Interviewer: How does a small protein hold on to a site that mixes oily leucines and isoleucines, strand backbone and scattered charges? That is the problem posed by this response regulator from Methanobrevibacter arboriphilus.

The target sequence is: MSKNILIVEDDKFTGIDLKNKLESLNYKVIDIVPTGEEGINIAIEKRPDLILIDLVLKGNDSGIEVSKKY

The starting minibinder, 92 residues long, is: DEYEPLSPKEKKALEEKEKEMEKELAKRGVKLKSAEFFKLKGILALILFAELEKTGDPFVFHIILRQKGKKEVPVAEVDKNGNITFIMVPLN

Modelled complex:
Amino acid sequence: MSKNILIVEDDKFTGIDLKNKLESLNYKVIDIVPTGEEGINIAIEKRPDLILIDLVLKGNDSGIEVSKKY
Amino acid sequence: DEYEPLSPKEKKALEEKEKEMEKELAKRGVKLKSAEFFKLKGILALILFAELEKTGDPFVFHIILRQKGKKEVPVAEVDKNGNITFIMVPLN
Repeated sequence: MSKNILIVEDDKFTGIDLKNKLESLNYKVIDIVPTGEEGINIAIEKRPDLILIDLVLKGNDSGIEVSKKY
Repeated sequence: DEYEPLSPKEKKALEEKEKEMEKELAKRGVKLKSAEFFKLKGILALILFAELEKTGDPFVFHIILRQKGKKEVPVAEVDKNGNITFIMVPLN
């Protein structure tokens, strides 16, 4: 059963909104970090049960694109 | 329970994320051994099976890829058997 969540989100308002909603559902958000690099560092240190990371996609499935964040 | 097929673009996106994570893990003495890619209820997910190079101790990372601009955010739970359950959390 996963309870500890690490959020990787570069938009601080979105990250805080996610944290508040997840904590209202009894998940614990152990950290919010803006980059995957920091996300990996925290994940190794604190071993969250789940990592939530943004994937930037443009358009529908036929036009899906991936943006690098680093 | 009903995993969906990955499109070529989705598979490439997951492979790129895997490579990015592998690079960062290697900097920290963690070796990526394998990865599994999933698509369930339209949500892309990735499990990284890794180990600490010095001891061989396992690291397992459960990663959910959230699409920006969606009104709902997936949250997943993984049980002891590896079963994944999604809960969609609205942002608004």

Designer: The binder pairs its third strand with the target's strand around Ile51 and Ile53, and lays its first helix against the target's Ile40 and Ile44. All structures and outcomes here are a structural model's predictions, plausible but unconfirmed by experiment. Each round makes replacements in the template, the best binder so far, and is judged against it.

Interviewer: We begin with glutamate 20 to tyrosine, glutamate 24 to histidine and isoleucine 63 to methionine.

Designer: The combination is predicted to be neutral, so the template stays. Tyr20 reaches the target's Gly36, Ile40 and Tyr70, His24 removes a negative charge beside its Glu37, and Met63 keeps the old contacts. Gains and costs may cancel.

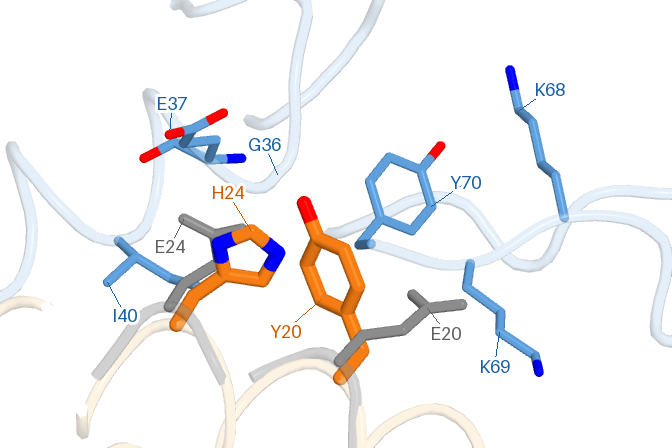
Glutamate 20 to tyrosine and glutamate 24 to histidine near target Glu37, Ile40 and Tyr70, with old side chains gray, new ones orange and target residues blue. These views use one predicted model apiece and draw its polar contacts as dashes; only those that persist from model to model count as bonds in the text.

Interviewer: What about phenylalanine 59 to tyrosine, in the third strand?

Designer: Predicted affinity rises, and this becomes the template. The ring still rests against the target's Ile44 and Arg47, while binder Asp57 gains a salt bridge to that arginine. A hydroxyl may suit this partly polar border.

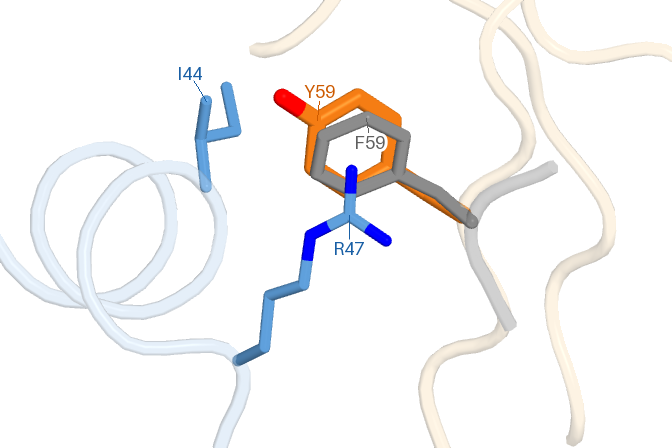
Phenylalanine 59 to tyrosine beside target Ile44 and Arg47.

Interviewer: And alanine 13 to leucine, in the first helix?

Designer: The modelled interaction gets weaker, so alanine stays. The larger side chain meets the target's Leu57 instead of Leu55, and binder Lys9 loses its contact with Leu57. In this arrangement, leucine seems merely to trade contacts.

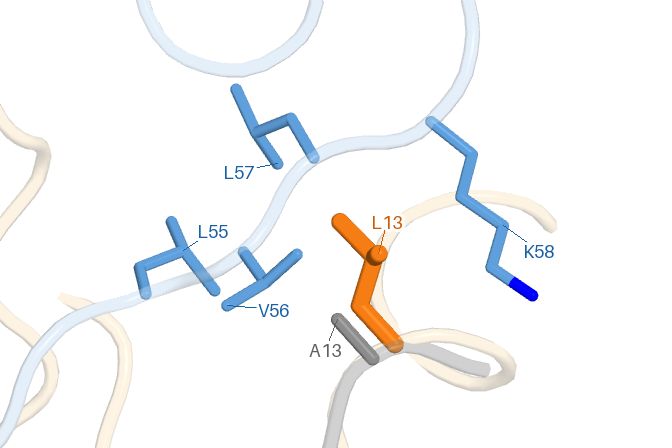
Alanine 13 to leucine beside target Leu55 and Leu57.

Interviewer: Phenylalanine 61 to asparagine?

Designer: Predicted binding is weaker, and it is dropped. The ring covers the target's Ala43 and Ile51, whereas asparagine reaches only Ile51. A small polar group probably shields that oily patch poorly. The salt bridge to target Arg47 also goes, despite new hydrogen bonds from binder Tyr59.

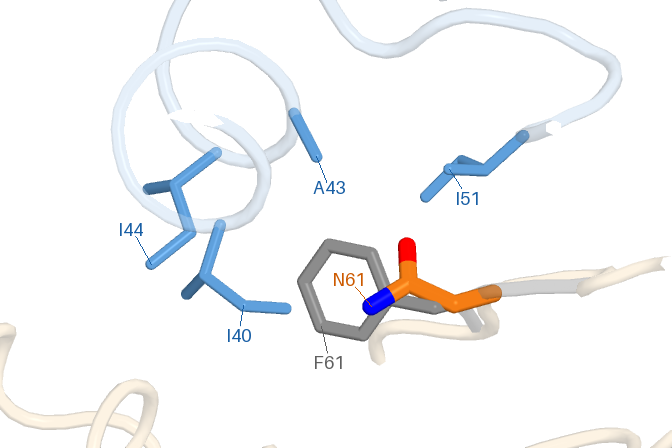
Phenylalanine 61 to asparagine near target Ala43 and Ile51.

Interviewer: Now aspartate 57 to tyrosine, isoleucine 63 to glutamine and arginine 66 to leucine.

Designer: Together they are predicted to be deleterious, and none is kept. Tyr57 cannot form the salt bridge to target Arg47, and Leu66 gives up those to target Glu9 and Asp54, plus a backbone hydrogen bond to Ile53. Gln63 hydrogen-bonds to target Tyr70, apparently without compensating.

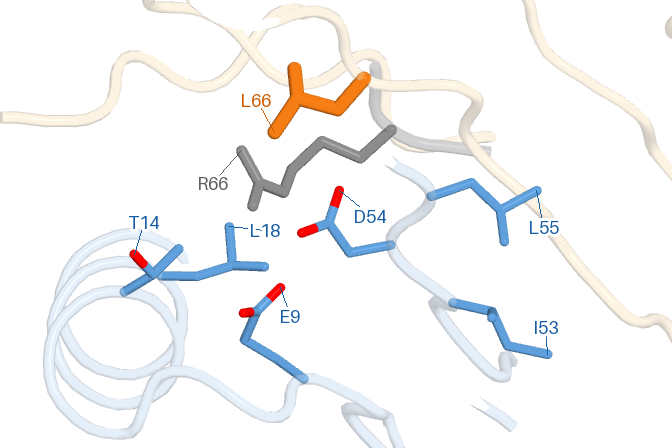
Arginine 66 to leucine near target Glu9, Ile53 and Asp54.

Interviewer: What happens with arginine 66 to proline, glutamine 67 to arginine and proline 74 to phenylalanine?

Designer: Predicted affinity falls steeply, and the model cannot place this binder reliably, so the template stands. Proline lacks both the charge and the backbone NH that arginine offers the target's strand. That makes it a suspect, though the other replacements may contribute.

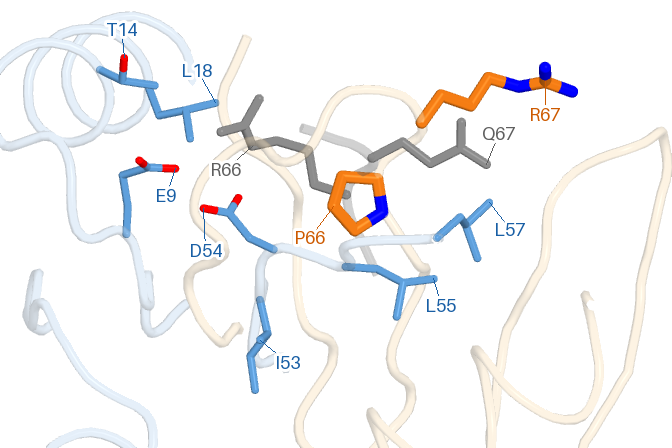
Arginine 66 to proline and glutamine 67 to arginine, laid onto the template's pose near target Glu9, Asp54 and Leu57.

Interviewer: And methionine 21 to tyrosine, arginine 66 to lysine and proline 74 to tyrosine?

Designer: Predicted binding is far weaker, again with no trustworthy placement, and the set is discarded. Lysine keeps the charge, so charge alone does not explain it. Tyr21 might crowd target Ile40 and Ile53, where methionine fits, or losing Pro74 might disturb the binder's fourth strand.

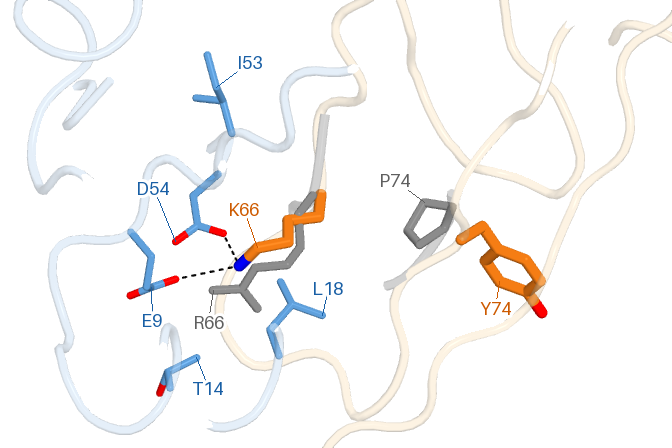
Arginine 66 to lysine and proline 74 to tyrosine near target Glu9, Leu18 and Asp54.

Interviewer: Next are glutamate 10 to asparagine, glutamate 77 to aspartate and proline 90 to glutamate.

Designer: The modelled interaction weakens, leaving the template in place. The shorter Asp77 loses a hydrogen bond to target Tyr27, Glu90 keeps a backbone bond to target Lys21, and position 10 remains peripheral. These modest differences identify no clear cause.

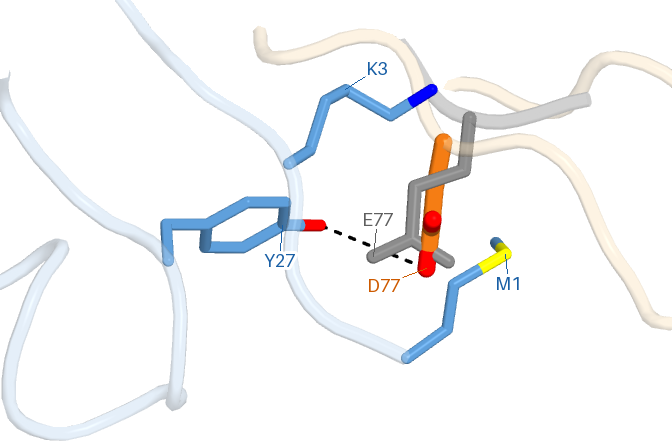
Glutamate 77 to aspartate near target Lys3 and Tyr27.

Interviewer: Leucine 65 to proline, proline 90 to leucine and asparagine 92 to histidine?

Designer: These are predicted to be strongly deleterious, with the binding arrangement left uncertain, and are not kept. Leu65 lies against target Leu55, within the binder's pairing strand. Proline could distort that strand, although its effect is not isolated.

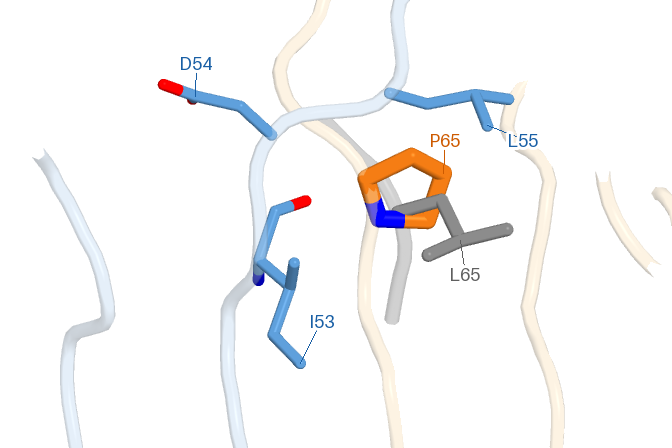
Leucine 65 to proline, laid onto the template's pose near target Ile53, Asp54 and Leu55.

Interviewer: What does glutamate 24 to leucine do?

Designer: It is predicted to be beneficial and joins the template. Glutamate puts a negative charge beside the target's Glu37. Leucine removes it, keeps touching Glu37 and Ile40, and adds Gly36. Less repulsion and more nonpolar surface probably both help, since the earlier set containing histidine brought no net gain.

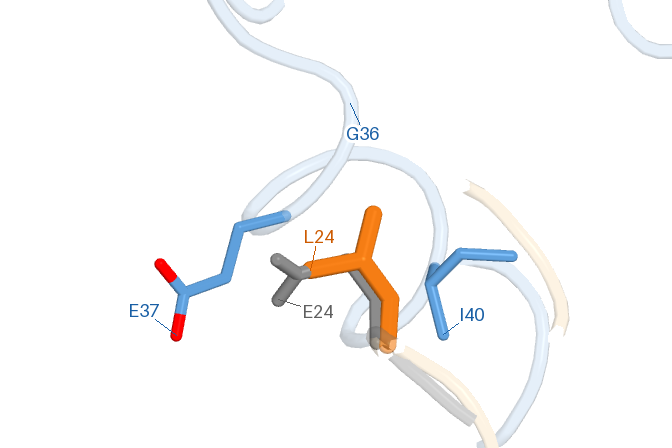
Glutamate 24 to leucine beside target Gly36, Glu37 and Ile40.

Interviewer: Isoleucine 64 to lysine, in the pairing strand?

Designer: Predicted affinity falls sharply, so isoleucine stays. The backbone hydrogen bonds survive, but isoleucine lies across the target's Leu50 and Leu52, and lysine loses Leu52. Bringing a charge among those leucines is probably costly.

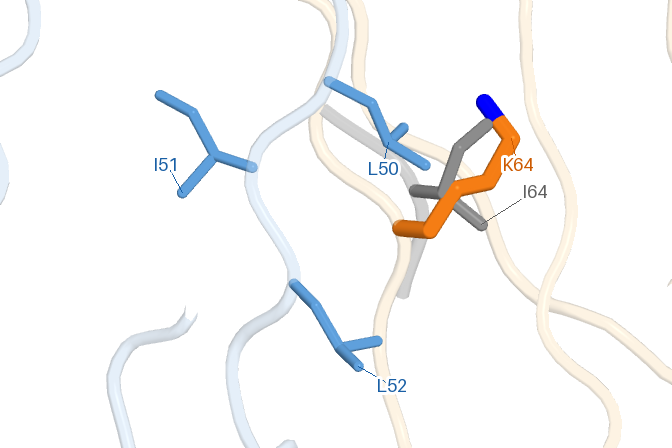
Isoleucine 64 to lysine beside target Leu50 and Leu52.

Interviewer: Glutamate 77 to leucine?

Designer: Predicted binding is about the same, and the template is unchanged. Glutamate here touches the target's Lys3, while leucine leans on its Tyr27 and hydrogen-bonds to it through the backbone. The exchange looks even.

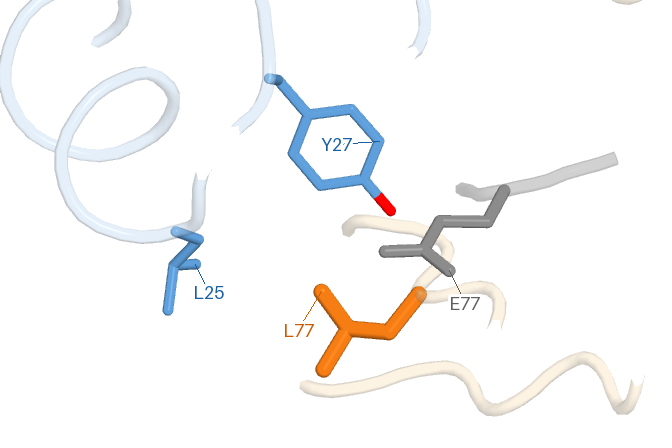
Glutamate 77 to leucine near target Leu25 and Tyr27, with the old binder laid onto the new pose.

Interviewer: How about alanine 13 to leucine, glutamate 36 to lysine and tyrosine 59 to leucine together?

Designer: The modelled interaction gets much stronger, and all three enter the template. The binder shifts on the target. Leu13 now meets target Ile64 and Val66, Leu59 moves from target Ile44 and Arg47 to Ala43 and Ile51, and binder Lys17, Met21 and Leu24 gather around target Tyr70. Position 36 makes no lasting contact either way. No single replacement can take the credit, but Leu13, deleterious alone, may suit its new nonpolar neighbours.

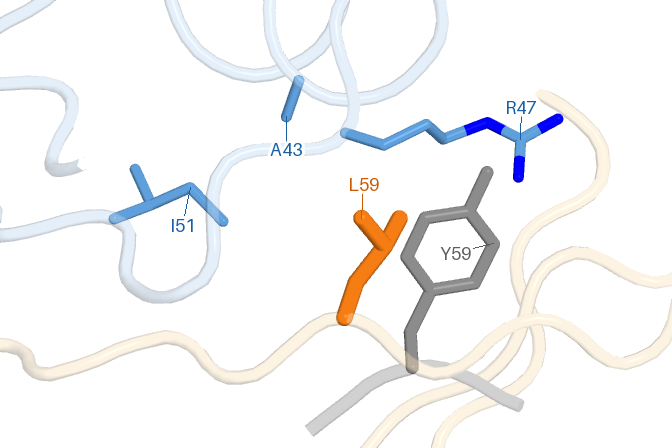
Tyrosine 59 to leucine near target Ala43, Arg47 and Ile51, with the old binder laid onto the new pose.

Interviewer: Glutamate 77 to isoleucine?

Designer: Predicted affinity holds steady, and glutamate stays. In this template it hydrogen-bonds to target Tyr27, which isoleucine only grazes. That bond appears dispensable.

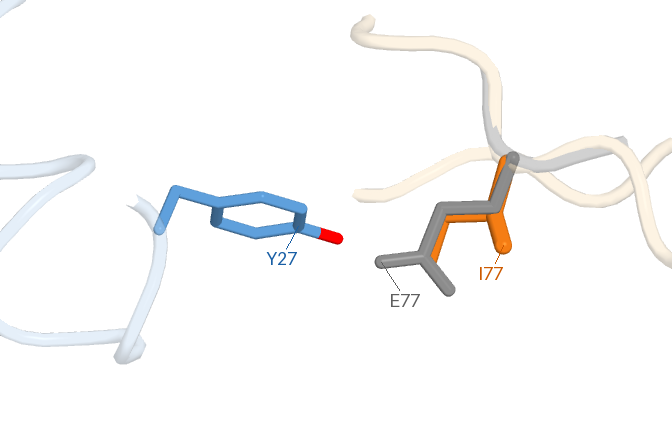
Glutamate 77 to isoleucine beside target Tyr27.

Interviewer: And valine 73 to glutamate, in the fourth strand?

Designer: Predicted binding is much weaker, so valine remains. It nestles against the target's Leu18 and Leu52, whereas glutamate finds no stable partner. The binder shifts, and its Lys17, Met21 and Leu24 leave target Tyr70. This oily spot probably cannot accommodate a carboxylate.

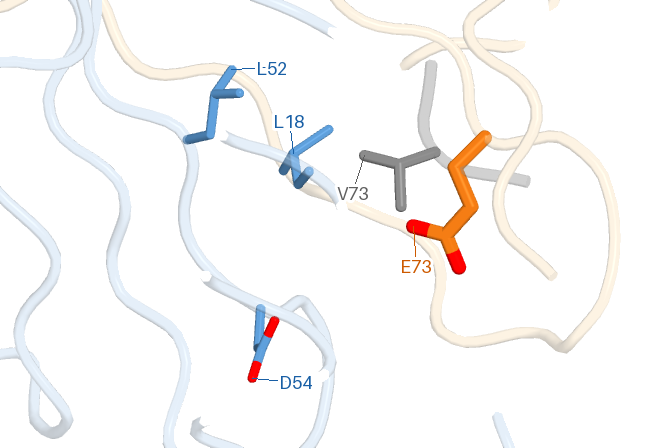
Valine 73 to glutamate near target Leu18, Leu52 and Asp54.

Interviewer: Isoleucine 87 to lysine, in the fifth strand?

Designer: It is predicted to be neutral and is not adopted. Isoleucine only brushes the target's Leu25 and Tyr27. Lysine lies against Leu25, perhaps leaving its charge in water.

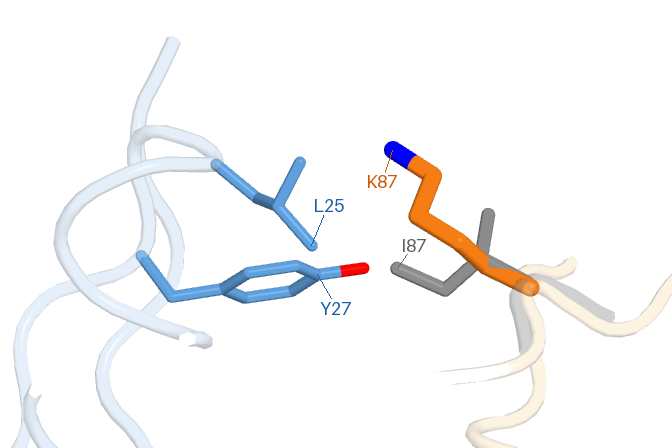
Isoleucine 87 to lysine near target Leu25 and Tyr27.

Interviewer: Glutamate 20 to leucine?

Designer: The modelled interaction hardly changes, and neither does the template. Both side chains rest against target Tyr70, suggesting that glutamate's carbon atoms already supply the useful contact.

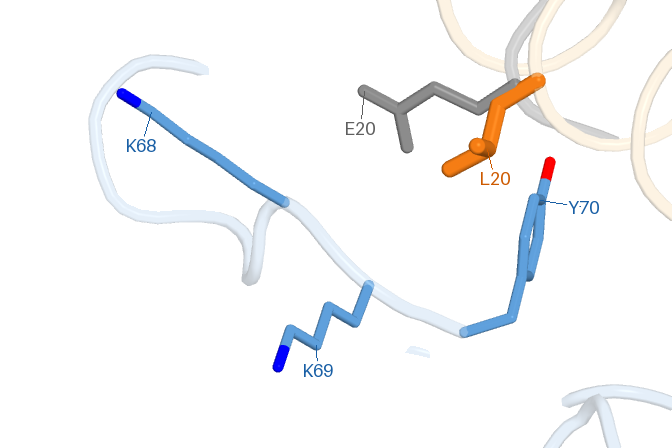
Glutamate 20 to leucine near target Lys68 and Tyr70.

Interviewer: Valine 60 to methionine?

Designer: Predicted affinity stays level, so valine is retained. Both form the backbone hydrogen bond to target Ile51. Methionine adds contact with target Leu50, but binder Val75 loses target Leu52, which may offset it.

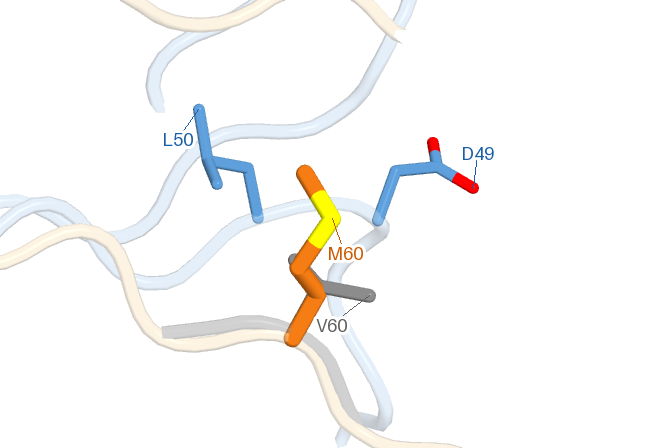
Valine 60 to methionine beside target Asp49 and Leu50.

Interviewer: And leucine 52 to arginine, in the binder's second strand?

Designer: This is predicted to be neutral and is not carried forward. Arginine keeps leucine's contact with target Ile44 but loses target Arg47, a contact that seems to matter little.

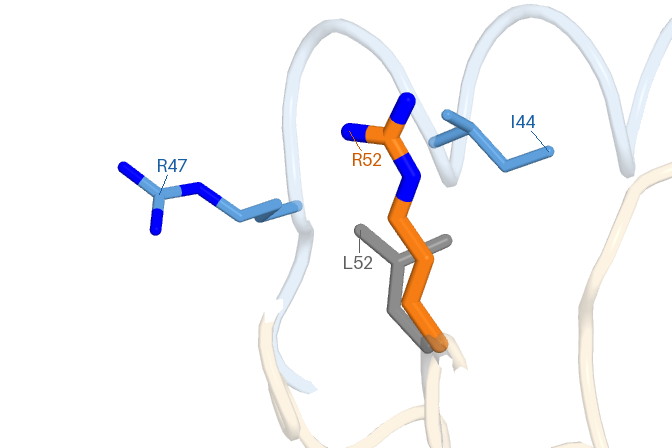
Leucine 52 to arginine near target Ile44 and Arg47.

Interviewer: Which design is best overall?

Designer: The template carrying Leu13, Leu24, Lys36 and Leu59. Its predicted binding is far stronger than the starting design's, and the model is confident of its interface.

Its sequence is: DEYEPLSPKEKKLLEEKEKEMEKLLAKRGVKLKSAKFFKLKGILALILFAELEKTGDPLVFHIILRQKGKKEVPVAEVDKNGNITFIMVPLN

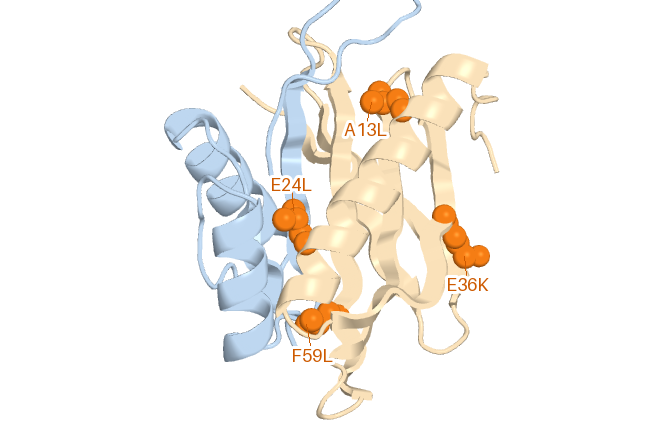
The final complex, with the target pale blue, the binder pale orange and side chains that differ from the start as orange spheres.

Interviewer: What does this target want from a binder?

Designer: The predictions favor an unbroken strand, with binder positions 60, 62, 64 and 66 hydrogen-bonding to the target's backbone from Ile51 to Leu57. Around it they favor nonpolar side chains: binder Val73 against target Leu18 and Leu52, Leu59 and Phe61 against target Ile51, and Met21 and Leu24 against target Ile40 and Tyr70. Binder Leu13 fits beside target Ile64 and Val66, but is favored only in combination.

The modelled salt bridges pair binder Asp57 with target Arg47 and binder Arg66 with target Asp54, though neither position is changed alone. Binder positions 20, 52, 77 and 87 look tolerant. The predictions disfavor an acid at binder position 24, a small polar residue at 61, and charge at 73 or, at least in the earlier pose, at 64. Less certainly, they also disfavor proline in the pairing strand.